User: The target is a winged helix-turn-helix transcriptional regulator from a Methanomassiliicoccales archaeon.

Target sequence: MRGVERNRIAVFLIDPVVLYILAATSKRCLTVSEIAPVVNLPAATCYKLIYQMDKLGLVAFCGNGRNNGRGKAAAYTSVLKEMHLEMKNSVIVLRVTWKNGTSDEFRKDLVPQTAEKVTYGTMGVMPSEADAASE

Starting nanobody, numbered sequentially: QVQLQESGGGLVQSGGSLRLSCAASRNISSLFAVGWYRQAPGNQRELVASILDDGTTYYVDSVKGRFTISRDIAENTVYLQMNSLNPEDTAVYYCKGEEIKDDEPYEYWGKGTQVTVSS

Backbone model:
């Protein structure tokens, strides 16, 4: 159960729409009505996406703003400070630094390793001998 | 408007279980999210668990593996099954419903139900 939320967080952090929201709110406190046009989403869709990002801890409530001139609406800001994505062989590694100074690392092996079987053939002998000699 | 009524609270010993119910006055399928929140004296109201219209669930870390949120659309009710309760779970539990109507967000709160866990 505990690994499920971390997987959801990683999936969200590679979604371009989520990244646009995080970028737009990195230094600003914005309502959903202010965010929706930036990411070119209908307001209802954007509200649901922000709701999920808030429950996953990717954005935080930062005050109230206008809702098309109609009273108060919740506003949100990104909690992400820095993100690094890298691929090493078959493994994707996502490293995140949060604004509170803590960090997380998410790893996924796209080709899970199993015990390698040795292939016996002329290719394995001849190329391996030449490669080993040149090393 | 949606009216929400919590029930199922009470006094239970540490290690015990309770099942909270949140009955809605209208079809809960119109709510994009229904959640349970709790507030202990001197603390802010905090999320416990929520369930979205697509069935996705969220839990705060302190209740994962012990609490289960679920819903019954036919009964217009959302449940919180609370197992392995400890005194730190003592709080007033509130049901919150959220809907989007005419591109505007609306939220509805129940009156709350007391949960007390004795040592």
């Amino acid at each position: 159960m505990r690994g499920v939320e971390r997987n959801r967080i990683a999936v969200f952090l590679i979604d371009p729409v989520v990244l646009y929201i995080l970028a737009a709110t990195s230094k600003r406190c914005l309502t959903v009505s202010e965010i929706a046009p930036v990411v070119n989403l209908p307001a209802a869709t954007c509200y649901k996406l922000i709701y999920q990002m808030d429950k996953l801890g990717l954005v935080a409530f930062c005050g109230n703003g206008r809702n098309n001139g109609r009273g108060k609406a919740a506003a949100y800001t990104s909690v992400l400070k820095e993100m690094h994505l890298e691929m090493k062989n078959s493994v994707i590694v996502l490293r995140v630094t949060w604004k509170n100074g803590t960090s997380d690392e998410f790893r996924k092996d796209l080709v899970p390793q199993t015990a390698e079987k040795v292939t016996y053939g002329t290719m394995g002998v001849m190329p391996s001998e030449a490669d080993a000699a040149s090393e | 408007q949606v009216q929400l009524q919590e029930s199922g609270g009470g006094l239970v010993q540490s290690g015990g279980s309770l099942r909270l119910s949140c009955a809605a006055s209208r079809n809960i399928s119109s709510l994009f999210a229904v959640g349970w929140y709790r507030q202990a004296p001197g603390n802010q109201r905090e999320l416990v668990a929520s369930i979205l219209d697509d069935g996705t669930t969220y839990y705060v870390d302190s209740v994962k593996g012990r609490f289960t949120i679920s819903r019954d659309i036919a009964e217009n009710t959302v449940y919180l099954q609370m197992n392995s309760l400890n005194p730190e779970d003592t709080a007033v539990y509130y049901c919150k419903g959220e809907e989007i109507k005419d591109d505007e967000p609306y939220e509805y709160w129940g009156k709350g139900t007391q949960v007390t866990v004795s040592s």

None of these binders has been made or tested, so every structure and binding effect is a prediction.

Is F32I with T56V harmful or helpful?

Reply: Very harmful, by prediction. In CDR1, F32 rests against the target's helical Y47, K48 and Y51, and the smaller isoleucine loses Y51. CDR2 position 56 only grazes target R8 either way, so the lost ring is the likelier cause. The starting design remains the baseline.

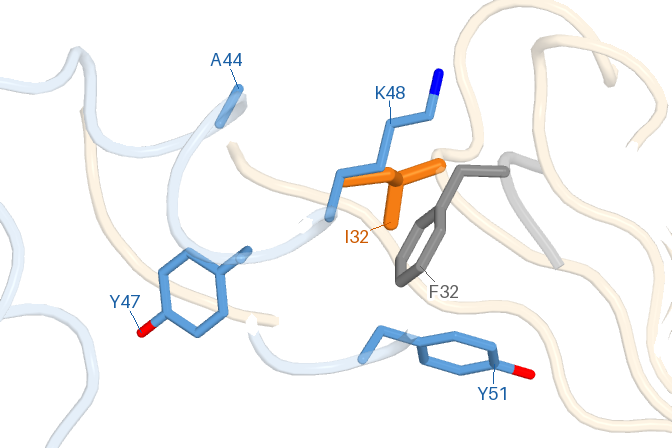
F32I near target Y47, K48 and Y51, with the old side chain gray, the new one orange and the target's residues blue. Dashes in these pictures mark polar contacts in a single prediction; the text goes by what most predictions agree on, which may be fewer bonds.

User: Judge the F32Y, E98T mutant: does binding to the target drop?

Reply: Yes, predicted binding drops. Y32 hydrogen-bonds to target Q52 but leaves Y47, while CDR3 residue 98 trades contact with target Y51 for a hydrogen bond to Y47. Other hydrogen bonds appear, but binder D53 loses its salt bridge to target K48, which may outweigh them.

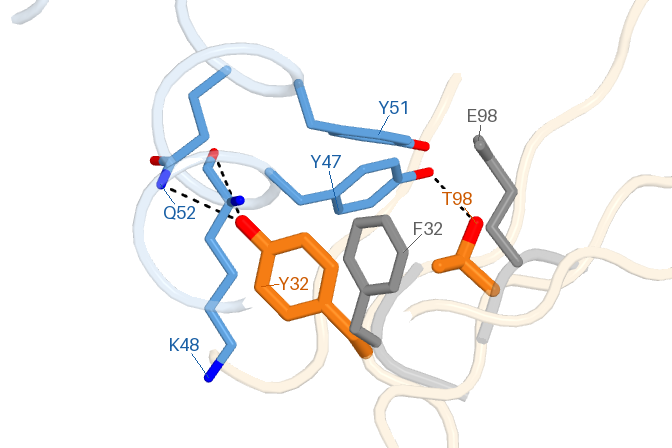
F32Y and E98T beside target Y47, K48, Y51 and Q52.

User: Explain what D53Y with E98W does to binding.

Reply: It severely impairs predicted binding, leaving no reliable pose. In CDR2, tyrosine cannot replace the charge pairing of D53 with target K48, and tryptophan at 98 may crowd target Y51. Either could be responsible.

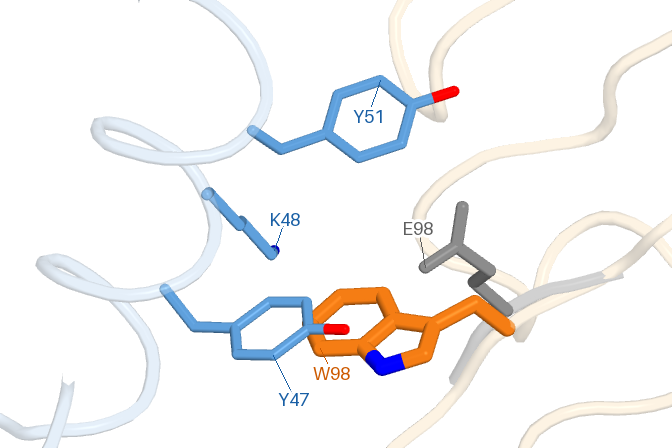
E98W, laid onto the baseline's pose, near target Y47, K48 and Y51.

User: Does A33V with Y59F hurt or help?

Reply: It helps in the model, and this mutant becomes the baseline. CDR1 residue 33 still touches target Y51, and valine plausibly offers that ring more nonpolar surface. CDR2 residue 59 has no steady target contact before or after, though its share cannot be separated.

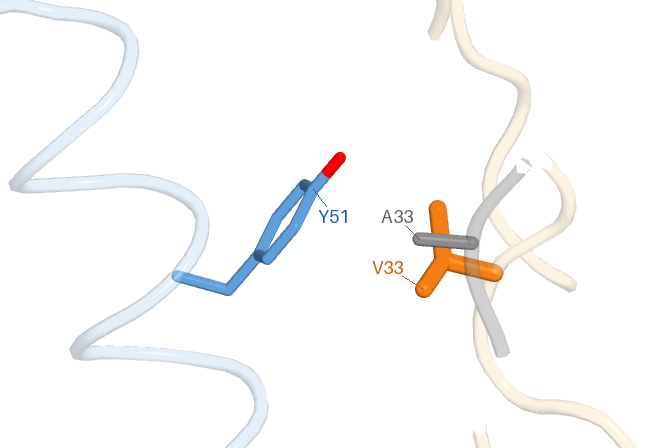
A33V beside target Y51.

User: Does binding drop with I100V and P105K?

Reply: No, it is predicted to climb, and both CDR3 edits join the baseline. Residue 100 still meets target A44 and Y47, and residue 105 still meets Y47. Binder F32 picks up contact with Y47 too, but little else explains the gain.

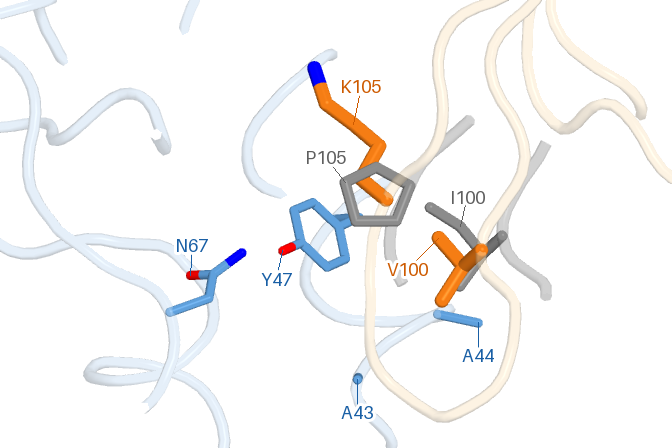
I100V and P105K near target A43, A44, Y47 and N67.

User: What do V33A and K105P do to binding?

Reply: They impair computed binding, so the baseline stands. These reversions keep their respective contacts with target Y51 and Y47. At least one of V33 and K105 evidently matters, but the contacts do not say which.

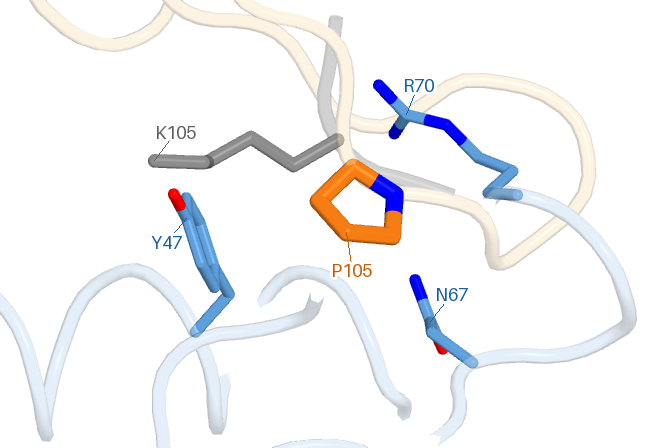
K105P near target Y47, N67 and R70.

User: Is D53Y with V100P harmful or helpful?

Reply: Very harmful, apparently: the prediction settles on no dependable pose. The charge that pairs with target K48 is removed again, and proline may distort CDR3 where V100 lies against target A44 and Y47.

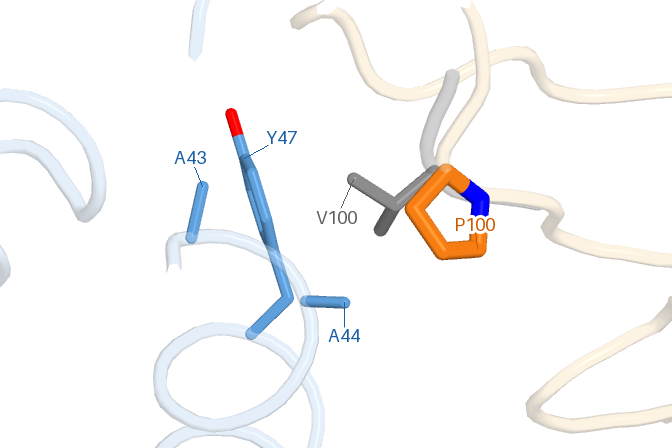
V100P, laid onto the baseline's pose, near target A43, A44 and Y47.

User: Judge D53R with D103I: does binding drop?

Reply: Yes, predicted binding drops steeply, with no trustworthy pose. Arginine puts a positive charge where the binder faced target K48, inviting repulsion. Isoleucine also replaces the CDR3 aspartate touching target A43, so the blame may be shared.

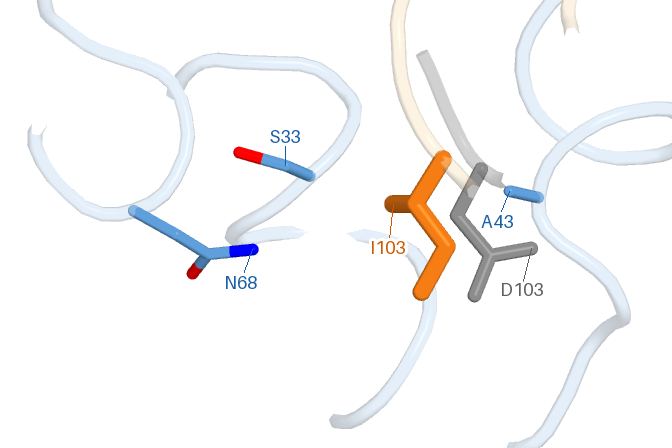
D103I, laid onto the baseline's pose, near target S33, A43 and N68.

User: Explain what V33N with S50I does.

Reply: It greatly impairs modelled binding, and the binder cannot be placed with confidence. Both positions face target Y51. Asparagine makes a nonpolar contact polar, while isoleucine removes the CDR2 hydroxyl that hydrogen-bonds to that tyrosine.

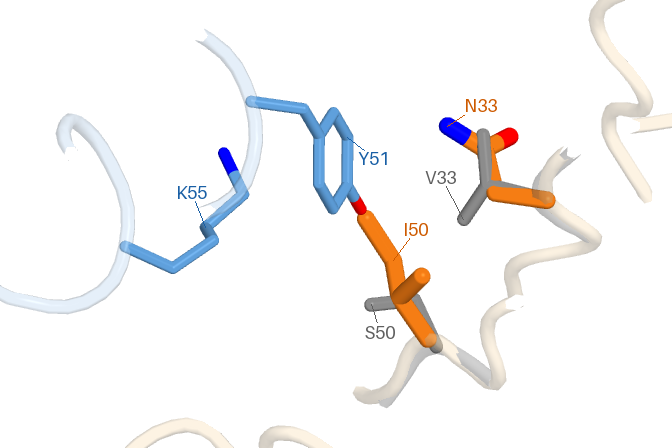
V33N and S50I, laid onto the baseline's pose, near target Y51 and K55.

User: Is Y58L with E104Y harmful or helpful?

Reply: Helpful, the prediction says, making this the new baseline. The pose shifts. In CDR2, L58 keeps target Q52 and K55, gives up L56, and adds E5 and Y51. In CDR3, E104 only skimmed the target, whereas Y104 lies along its loop residues N67, G71, K72 and A73, a surface that may suit a broad ring.

Binder framework residues Y37 and L47 gain a hydrogen bond to target K55 and contact with V4, respectively. Losses include binder D54's salt bridge to K48 and T57's backbone hydrogen bond to R8. Neither edit can take sole credit.

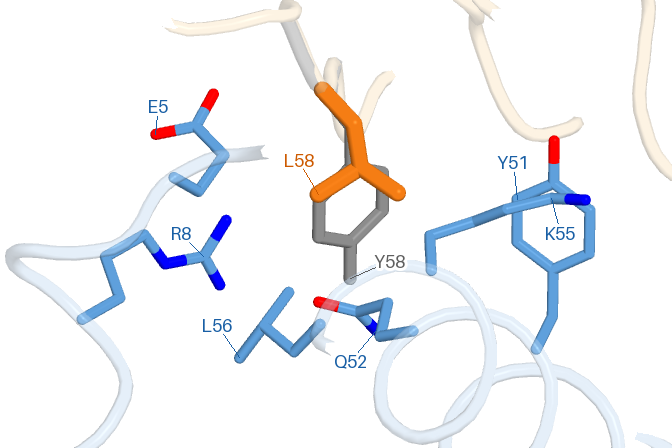
Y58L, with the old binder laid onto the new pose, near target E5, R8, Y51, Q52, K55 and L56.

User: Does binding drop with F32R and D103Q?

Reply: Yes, sharply in the model, and no convincing pose remains. Arginine replaces a well-seated ring with a positive charge near target K48. In the shifted baseline, D103 hydrogen-bonds to target T31 and S33 and pairs backbones with A74, an arrangement that longer, neutral glutamine may not fit.

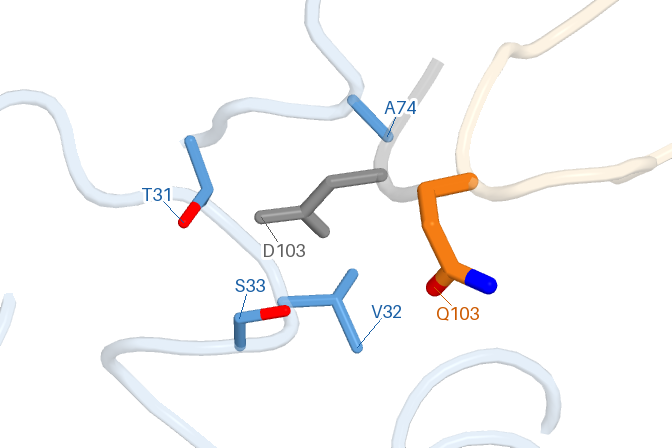
D103Q, laid onto the baseline's pose, near target T31, V32, S33 and A74.

User: What do D103E and Y104D do?

Reply: They badly impair predicted binding. The pose shifts, and E103 touches target A43 instead of bonding to T31, S33 and A74. D104 leaves the target's N67 to A73 loop and merely brushes Y47. Keeping the charge at 103 is not enough, at least without the neighboring ring.

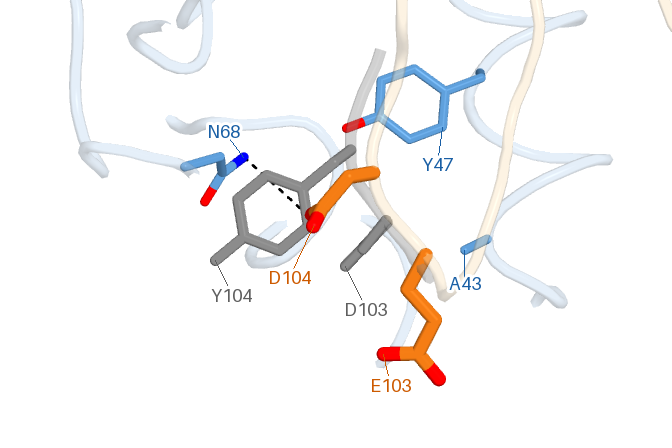
D103E and Y104D, with the old binder laid onto the new pose, near target A43, Y47 and N68.

User: Does V33F with V100I hurt or help?

Reply: It hurts greatly by prediction, yielding no reliable pose. Both edits enlarge valines, at 33 against target Y51 and at 100 against Y47. Earlier baselines accommodate I100, so crowding by F33 is the stronger suspect, though the pose has since changed.

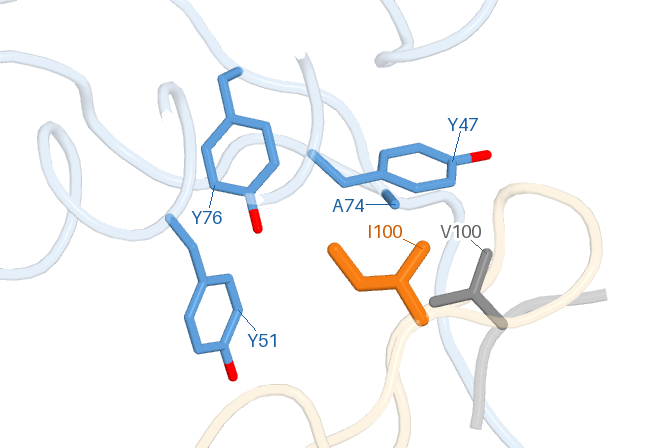
V100I near target Y47, Y51, A74 and Y76.

User: Judge D53G with D103M: does binding drop?

Reply: Yes, computed binding falls far, and the placement becomes uncertain. Glycine cannot form the salt bridge to target K48, and methionine lacks the oxygens that accept hydrogen bonds from target T31 and S33.

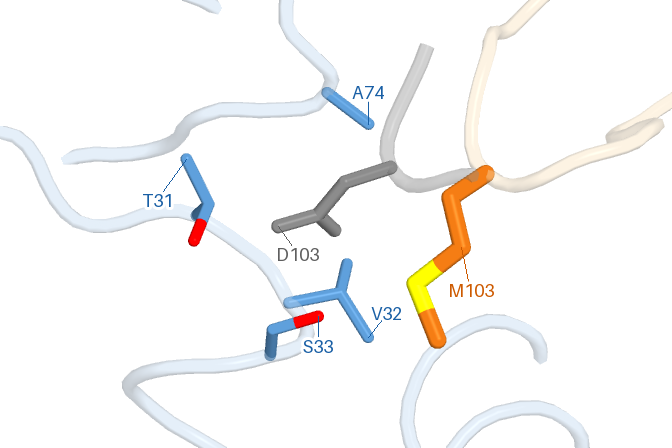
D103M, laid onto the baseline's pose, near target T31, V32, S33 and A74.

User: Explain what D54E with F59L does.

Reply: It strongly impairs predicted binding. In CDR2, D54 rests against target K48, while the longer glutamate only grazes K48 and Q52. The baseline's F59 now hydrogen-bonds through its backbone to target E5, and L59 loses this as the pose shifts. Leucine has the same backbone, so any effect from it is probably indirect.

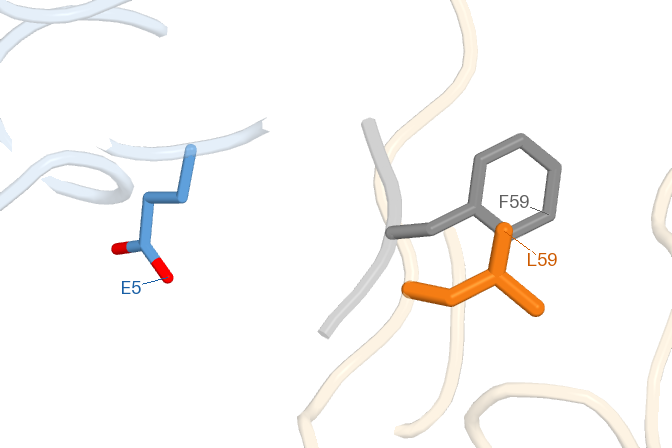
F59L near target E5.

User: Is F32Y with D103M harmful or helpful?

Reply: Very harmful in the model, with no dependable pose. Y32 adds a hydroxyl to the ring facing target Y47, K48 and Y51, and M103 forfeits the side-chain bonds to target T31 and S33. Each edit also appears in another weaker mutant, but neither appears alone.

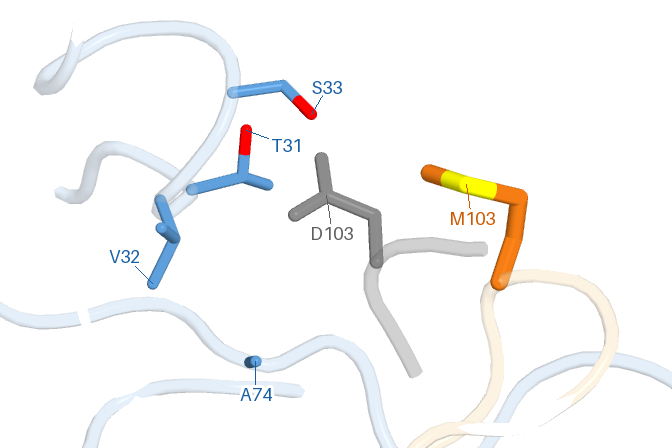
D103M, laid onto the baseline's pose, beside target T31, V32, S33 and A74.

User: Does binding drop with F59Y and K105P?

Reply: Yes, it is predicted to drop steeply, and the pose shifts. Y59 loses its backbone bonds to target E5. K105 touches target F61 and pairs backbones with K72, whereas P105 falls back to Y47. Proline lacks a backbone NH and restricts the loop, which could explain this, although K105P also accompanies a loss before that pairing exists.

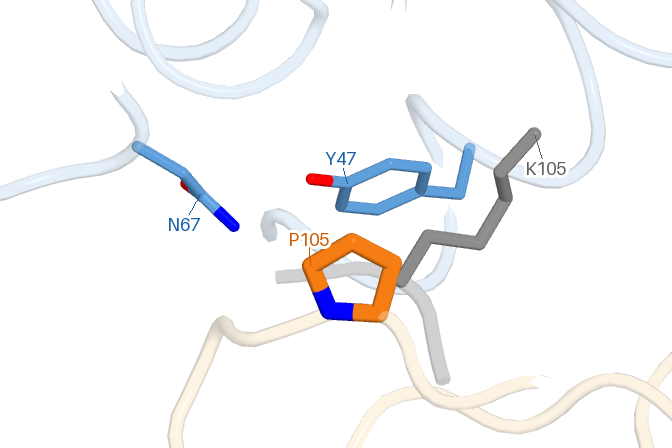
K105P, with the old binder laid onto the new pose, near target Y47 and N67.

User: Which design comes out best, and what does this target want?

Reply: The best carries A33V, Y58L, Y59F, I100V, E104Y and P105K. Its predicted binding is far better than the starting design's, and its modelled interface is confident.

Final sequence: QVQLQESGGGLVQSGGSLRLSCAASRNISSLFVVGWYRQAPGNQRELVASILDDGTTLFVDSVKGRFTISRDIAENTVYLQMNSLNPEDTAVYYCKGEEVKDDYKYEYWGKGTQVTVSS

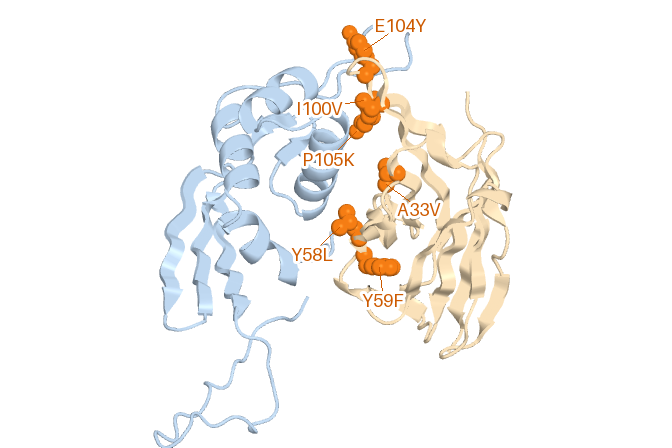
The final complex, with the target pale blue, the binder pale orange and side chains that differ from the start as orange spheres.

Reply: Because the edits come in pairs, individual preferences are inferences. Against the target's helical Y47, K48 and Y51, the predictions favor phenylalanine at binder position 32, compact valines at 33 and 100, and serine at 50 to hydrogen-bond with Y51. They favor aspartate at 53 to pair with K48, with another beside it at 54.

Two flanking patches complete the modelled interface. Binder L58, the F59 backbone and nearby framework meet the target's N-terminal loop around E5. In CDR3, the predictions favor a short hydrogen-bond acceptor, D103, at target T31 and S33, an aromatic Y104 along the N67 to A73 loop, and K105 with its backbone against K72.

They disfavor replacing F32, D53 or D103, putting bulky or polar side chains at 33, and placing proline at 100 or 105.